# A helical minibinder against a putative adenylylsulfate kinase

A histidine sits in a loop at one edge of this site, just past the end of a helix and next to a short strand. Beside it lies a nonpolar patch, rich in leucine, valine and methionine and bordered by charged side chains. The target is a putative bacterial adenylylsulfate kinase, and the binder is a helical protein of 72 residues. Every structure and binding outcome here comes from prediction, and none has been measured.

Target sequence: MKCNPHAQVIWITGLSGAGKSTLAGDLVDRLRSRGESVVMLDGDELREVFGATAASSQNHGREGRLALAMQYAHLCRMIAAQGHTVVIATISLFREVHAWNRAHLPGYFEVYLKVPLEELGRRDPKGIYRRFHAGELHNVAGLDLPVDEPQAADWLVEFDPLRSRHDLADDLLNKINTRNPA

Starting binder sequence: DDDDDDDDDDIRYLEREAREAERRRRRGRATESDVIIRLAAVILRRNRELRGNASFQRAMRALLKEGRREAQ

Modelled complex:
């Protein structure tokens, strides 16, 4: 009777521009440096694959994004079942998905990067928020597309402009390592 | 040494399949199997450090097998 101590899914969620991919990459680097077998997934890259089947821009609303997020969740489970730690950066802010993840994903650890919309608009690293307010872009999560804020995230990360990116990933690694008592 | 690059040969095979799947998609002939092939290629590209990792290769093969079963 052997448990795989590295079969786990670290789900990093938040609105566009919250720093999800940066944190995910930093965590992955640290885990790999310790010899862990880690698979990184990026929701934007996955969406390009899955969303390309809807080239007419159909299904970009809540229903379509929920279905997509469920596909990410099933993908995470399948990969973790092979003995990997999975680190995924994704918006996927749906209560149905978070509940399913908690019930079905091995070692599920949910990180919510909570950045106020005002700050995201100020950063606007991809021009998404500016284009939305100019009427050039629609179906933006947290603006004209409703989201479900995680209510039971294992780590809620409030925006702090003084916190270094390095410290955030180190804190996350520590929380992951100490959540599983013997 | 080409024998030591067997994993690279499998990766090149997957990448070729992904390109063909993308061409079918652009022509409006994509299948659900094509989506899984493209998905595996994206995951591989993001996780290149794992190309020679046997467990990762099993995960990619499992992904393709599960995708075929669900696509029926």

In the starting model, the binder's second helix lays Val35, Leu39, Val42 and Ile43 against a target surface that includes Leu41, Val49, Phe50 and Leu75. Binder Arg46 forms salt bridges with target Asp42 and Glu45. The loop that follows runs past target Arg32, Val39 and Met40, and the third helix meets target Met78, Gln82 and the histidine, His84.

Each design is built on the reference, meaning the best binder so far, and compared with it. All replacements are in the binder.

## The first helix and the contact with target His84

Design 1 makes the replacement R25L. The predicted effect on affinity is a large decline from the reference. Binder Arg25, in the first helix, only grazes target Ala52, and with leucine there the complex cannot be modelled with confidence. So small a contact does not explain so large a loss. Trading a charged side chain for a greasy one may alter how the binder's own helices sit together, but that is conjecture.

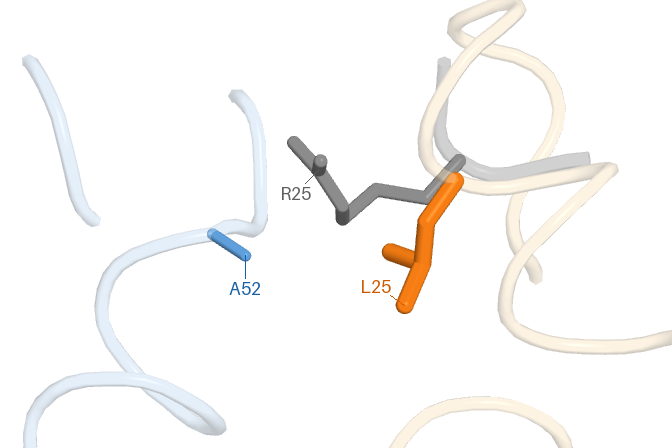
R25L near target Ala52, with the old side chain in gray, the new one in orange and the target's residues in blue. These views use one predicted model apiece and draw its polar contacts as dashes; only those that persist from model to model count as bonds in the text.

Design 2 carries S55A. For binding to the target, this replacement is predicted to be strongly detrimental. Binder Ser55, early in the third helix, hydrogen bonds to target His84 through its backbone, and the alanine variant has no reliable placement on the target. Alanine has the same backbone atoms, so the bond alone cannot account for the result. The position may favor a polar side chain, or the local geometry may be easily disturbed.

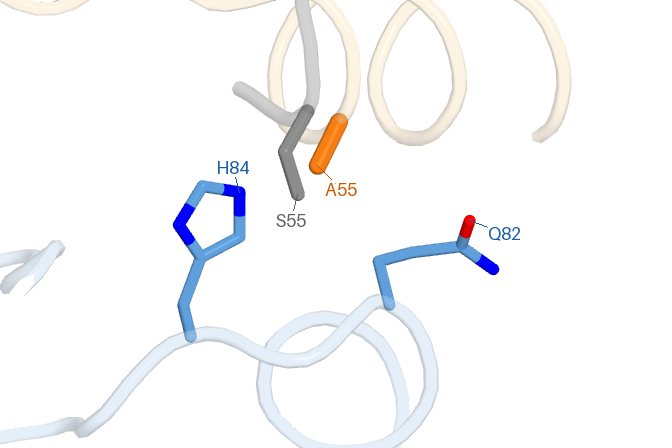
S55A with target Gln82 and His84.

Design 3 combines S55R + A62T. Should the binder carry both, its affinity is expected to rise. Binder Arg55 lies along target Gln82, Gly83 and His84, where serine offered just its backbone bond. Binder Thr62 rests against target Met78, which alanine hardly reached, and binder Arg58 gains a hydrogen bond to target Gln82.

Arginine's long stem can cover a loop surface while its charged tip stays near water, and threonine adds a methyl group suited to methionine. Either could contribute, and neither is tested alone. Both are carried forward in the new reference.

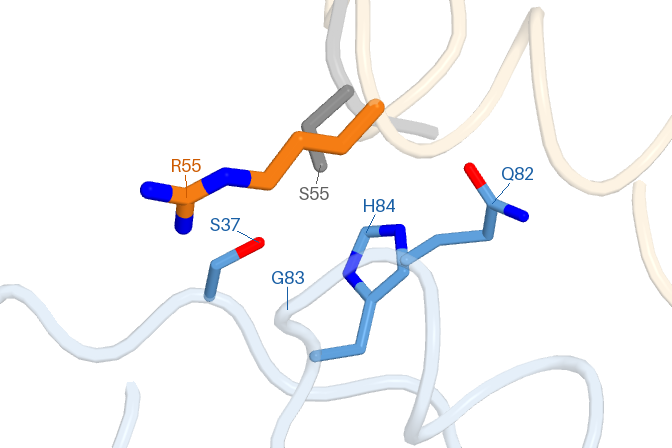
S55R with target Ser37, Gln82, Gly83 and His84.

## The connecting loop and the third helix

Design 4 introduces N47D. Its computed affinity falls far below that of the reference. Binder Asn47, in the loop after the second helix, hydrogen bonds to target Arg32 and to the backbone of target Met40, while fitting against Val39 and Met40. With aspartate, the prediction no longer settles on a dependable complex.

The two side chains are nearly the same shape, and a negative charge might seem a good partner for arginine. However, the asparagine amide can both donate and accept hydrogen bonds, whereas a carboxylate only accepts them and is costly to shield from water. The target's strand probably needs the neutral amide beside it.

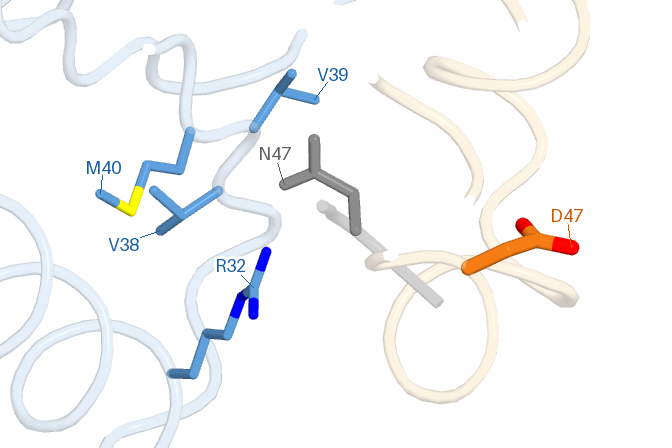
N47D, with the variant laid onto the earlier design's pose, beside target Arg32, Val38, Val39 and Met40.

Design 5 carries A59L. For binding to the target, this replacement is predicted to be beneficial. Binder Ala59, in the third helix, touches only target Gln82. Leucine extends to target Met78 and Ile79 as well, and its backbone hydrogen bonds to Gln82. The likely explanation is that a larger nonpolar side chain fills room that alanine leaves along this target helix.

The gain comes even though binder Arg58 loses its hydrogen bond to target Gln82 and binder Thr62 loses its contact with target Met78, which suggests that those interactions are dispensable once leucine is present. Leu59 joins the reference.

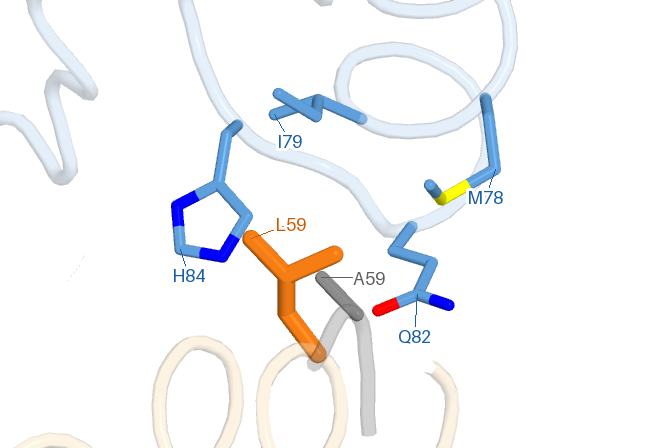
A59L with target Met78, Ile79, Gln82 and His84.

Design 6 pairs L50H + R55T. Should the binder carry this pair, its affinity is expected to drop sharply. In the reference, binder Leu50 leans on target Val39, and binder Arg55 covers target Gly83 and His84 while its backbone bonds to His84. The variant yields no trustworthy binding arrangement. Histidine brings a polar ring to a nonpolar contact, and the short, branched threonine lacks arginine's reach. Either could be responsible, and this design cannot separate them.

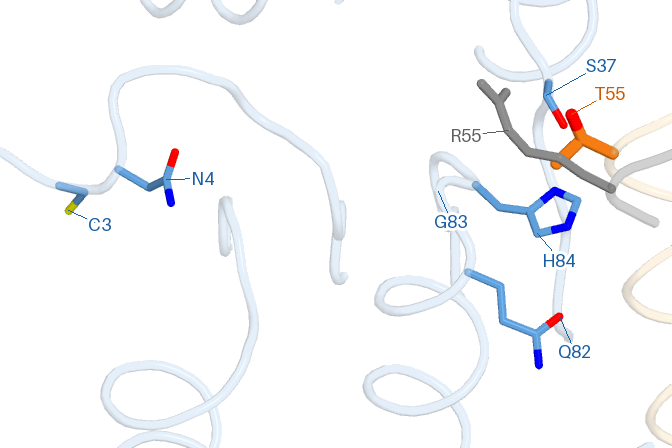
R55T with target Cys3, Asn4, Ser37, Gln82, Gly83 and His84.

## The nonpolar patch and the flanks of the helices

Design 7 combines R25M + L39A. The predicted affinity declines from the reference. Binder Met25 only brushes target Val49 and Ala52, much as arginine brushed Ala52. In the second helix, binder Leu39 spans target Phe50 and Leu75, whereas alanine keeps only Phe50. Farther away, binder Leu50 comes off target Val39 and binder Leu59 comes off target Met78.

A gap in the nonpolar patch is a plausible cause. Design 1 shows that position 25 is sensitive too, so the loss cannot be assigned to L39A alone.

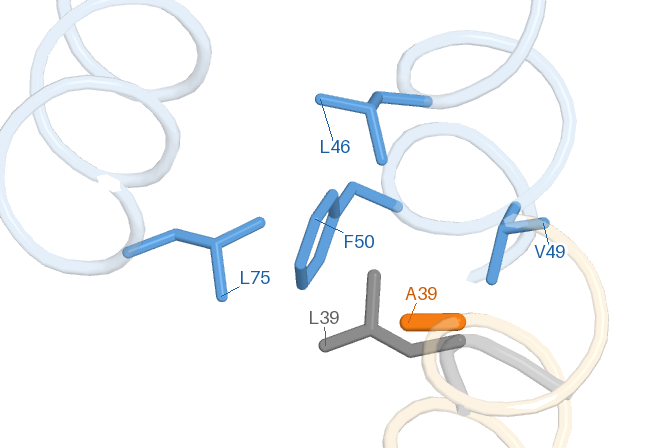
L39A with target Leu46, Val49, Phe50 and Leu75.

Design 8 introduces R58P. For binding to the target, this replacement is predicted to be detrimental. Arginine and proline at this position both make only glancing contact with target Gln82. The differences appear elsewhere: binder Arg55 and Phe56 no longer sit against target His84, and binder Leu50 loses target Val39. Proline lacks the backbone NH that a helix uses for hydrogen bonding, so it probably distorts the early part of the third helix and displaces these neighbors.

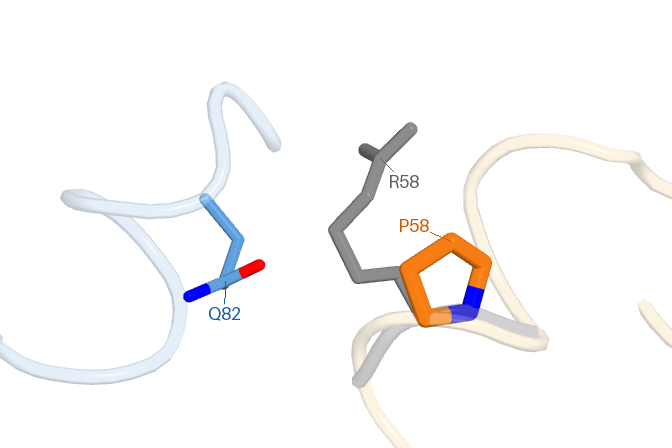
R58P with target Gln82.

Design 9 carries G67A. With this replacement, affinity for the target is expected to rise. Neither glycine nor alanine at this position in the third helix makes steady contact with the target, so the contacts offer no explanation. Alanine favors helical structure much more than glycine does, and it may steady the helix that presents binder Leu59 and Leu63. Ala67 is carried forward, and the reference now holds S55R + A59L + A62T + G67A.

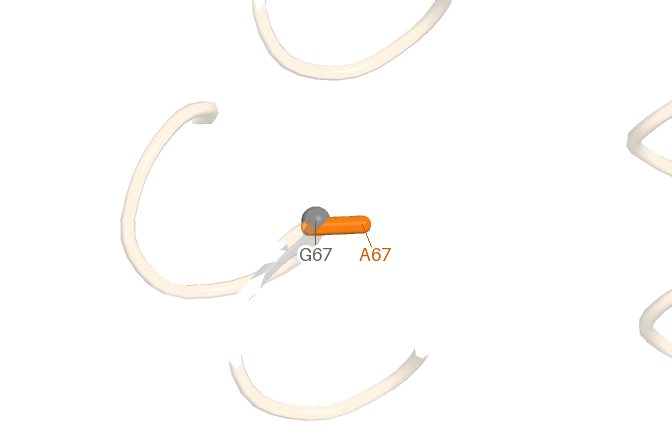
G67A, with no target residue close enough to be drawn.

## The early turns of the second and third helices

Design 10 pairs S33A + V35T. The computed affinity shows no real departure from the reference. Binder position 33 has no lasting target contact as serine or as alanine. Binder Val35 by now only skims target Val49 and Phe50, and threonine settles against target Thr53 instead. This looks like an exchange of one peripheral contact for another, and the reference is unchanged.

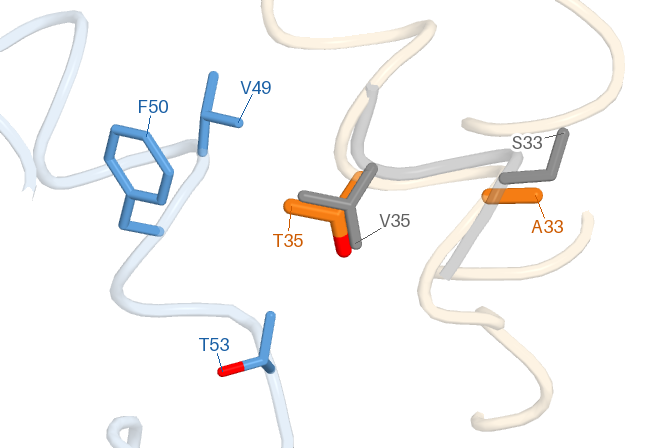
S33A + V35T with target Val49, Phe50 and Thr53.

Design 11 makes V35T alone. For binding to the target, it is predicted to be neutral. Binder Thr35 again meets target Thr53 in place of valine's light contacts with Val49 and Phe50. Threonine has nearly the shape of valine, and the rim of the patch is probably open enough to accommodate its hydroxyl. Comparison with design 10 suggests that S33A also has little effect.

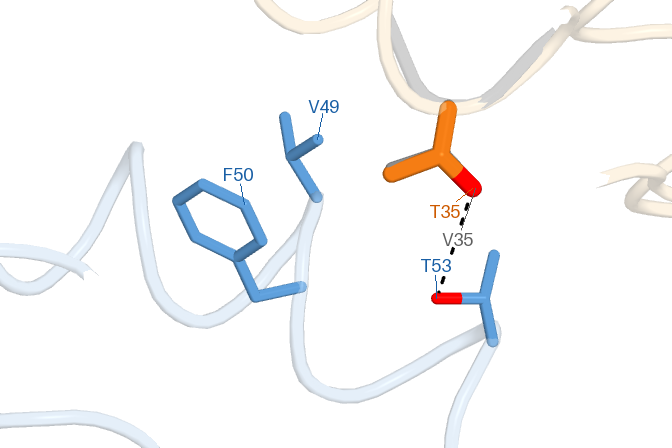
V35T with target Val49, Phe50 and Thr53.

Design 12 combines V35T + R58P. Should the binder carry both, its affinity is expected to fall. Binder Thr35 now lies against target Phe50 and Thr53, while binder Pro58 scarcely reaches target Gln82. As in design 8, binder Leu50 loses target Val39, and binder Arg55 and Phe56 lose their packing on target His84. Since V35T alone is neutral and R58P alone is unfavorable, proline is the likely cause.

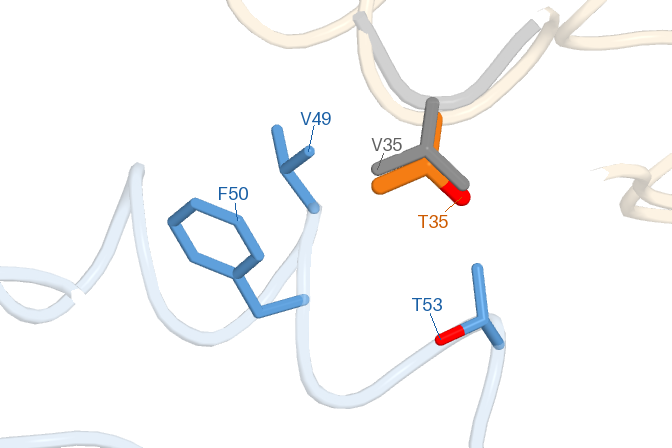
V35T, as modelled in V35T + R58P, with target Val49, Phe50 and Thr53.

## The loops and the start of the third helix

Design 13 introduces R48A. Predicted affinity stays about level with the reference. Binder Arg48 sits between Asn47 and Glu49, both of which engage target Arg32, yet it has no persistent target contact, and neither does alanine. Its side chain appears to contribute little even though its immediate neighbors are in the interface. The replacement is not kept.

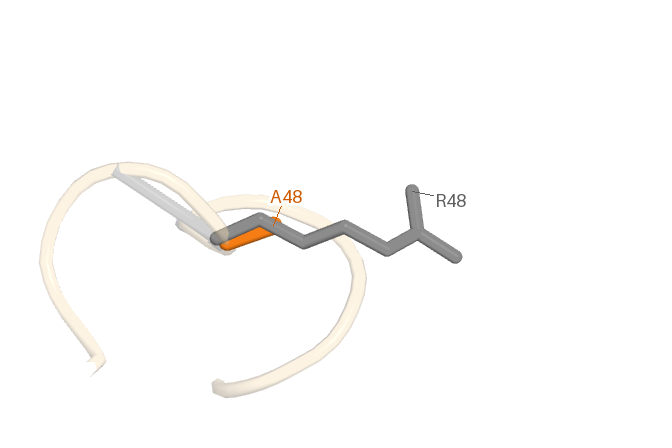
R48A, with no target residue near enough to be drawn.

Design 14 returns to R58P alone, this time with Ala67 present. For binding to the target, it is predicted to be detrimental. The faint contact with target Gln82 remains, and binder Leu50, Arg55 and Phe56 shed the same packing on target Val39 and His84 as before. Whatever alanine does farther along the helix, it does not appear to offset a proline here.

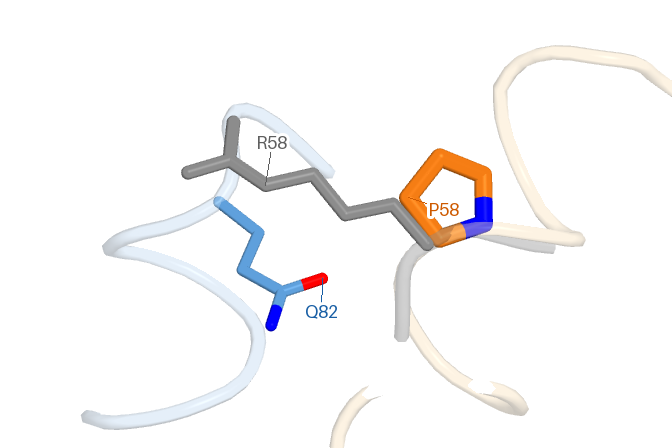
R58P in the Ala67 background, with target Gln82.

Design 15 carries D3E. With this replacement, affinity is expected to hold steady. Binder position 3 lies in the acidic N-terminal stretch and has no steady target contact in either form. Glutamate keeps the charge and adds only a methylene, so there is little reason for the interface to respond. The reference stands.

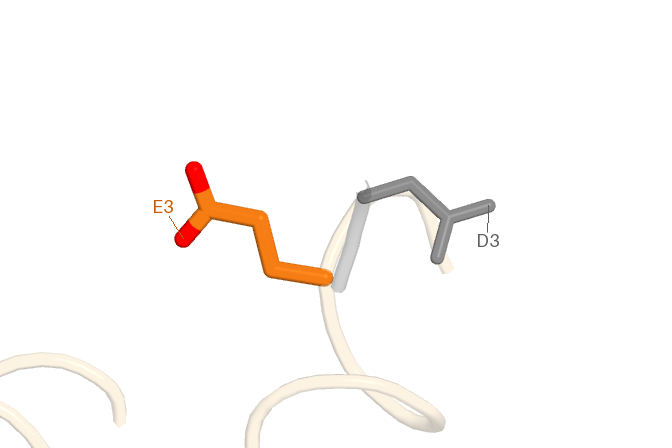
D3E, with the old binder laid onto the new pose and no target residue close enough to be drawn.

Design 16 pairs N47A + R55S. The predicted result is a steep decline in affinity from the reference. Alanine cannot make the side-chain hydrogen bonds that binder Asn47 offers at target Arg32 and Met40. Serine gives up the reach of binder Arg55, which in the reference lies over target Gly83 and His84 and bonds to the Gly83 backbone. No convincing complex emerges.

Serine at 55 is compatible with the starting interface, and design 4 shows how sensitive position 47 is. That points toward N47A, although the two replacements are not separated here.

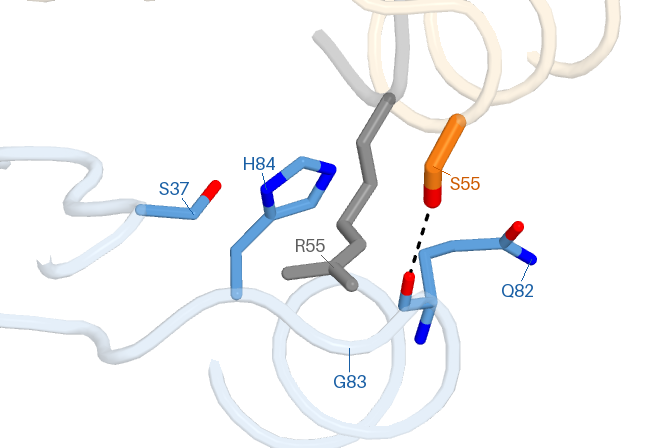
R55S with target Ser37, Gln82, Gly83 and His84.

## What the target wants from a binder

The best binder overall is design 9, which carries S55R + A59L + A62T + G67A. Its modelled interface is confident, and it is predicted to bind far better than the starting design.

Final binder sequence: DDDDDDDDDDIRYLEREAREAERRRRRGRATESDVIIRLAAVILRRNRELRGNARFQRLMRTLLKEARREAQ

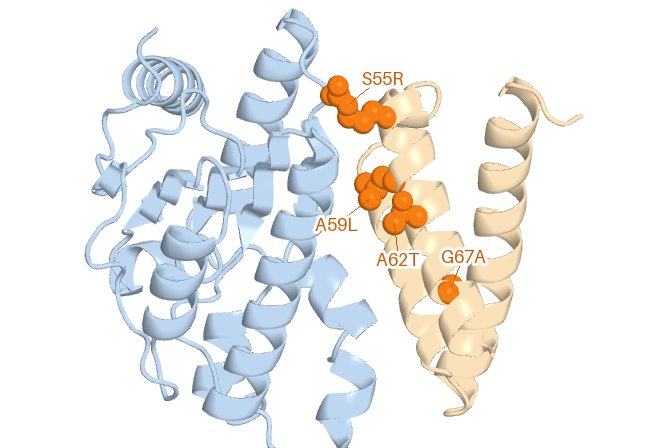
The whole final complex, with the target in pale blue, the binder in pale orange and the side chains that differ from the start as orange spheres.

The predictions favor a nonpolar face on the second helix, with binder Leu39, Val42 and Ile43 covering target Leu41, Val49, Phe50 and Leu75. Beside that face, binder Arg46 pairs with target Asp42 and Glu45, and binder Glu49 pairs with target Arg32. These contacts are present in both the starting and final models, but none of these binder residues is replaced on its own. In the loop, the predictions favor the neutral amide of Asn47 at the target's strand, with Leu50 resting on target Val39.

On the third helix, they favor a bulky nonpolar side chain at 59, where leucine reaches target Met78 and Ile79. Arg55 and Phe56 cover target His84, and Leu63 adds to the contact with Met78. The support for Arg55 is shared with Thr62, which hydrogen bonds to target Gln82 in the final model. Alanine is preferred to glycine at 67, probably for the sake of the helix.

The predictions argue against aspartate at 47, alanine at 55, proline at 58 and leucine at 25. Shrinking Leu39, putting histidine at 50 or shortening Arg55 also calls for caution, though that evidence comes from paired replacements. Binder positions 3, 33, 35 and 48 tolerate the replacements tried, with no predicted gain.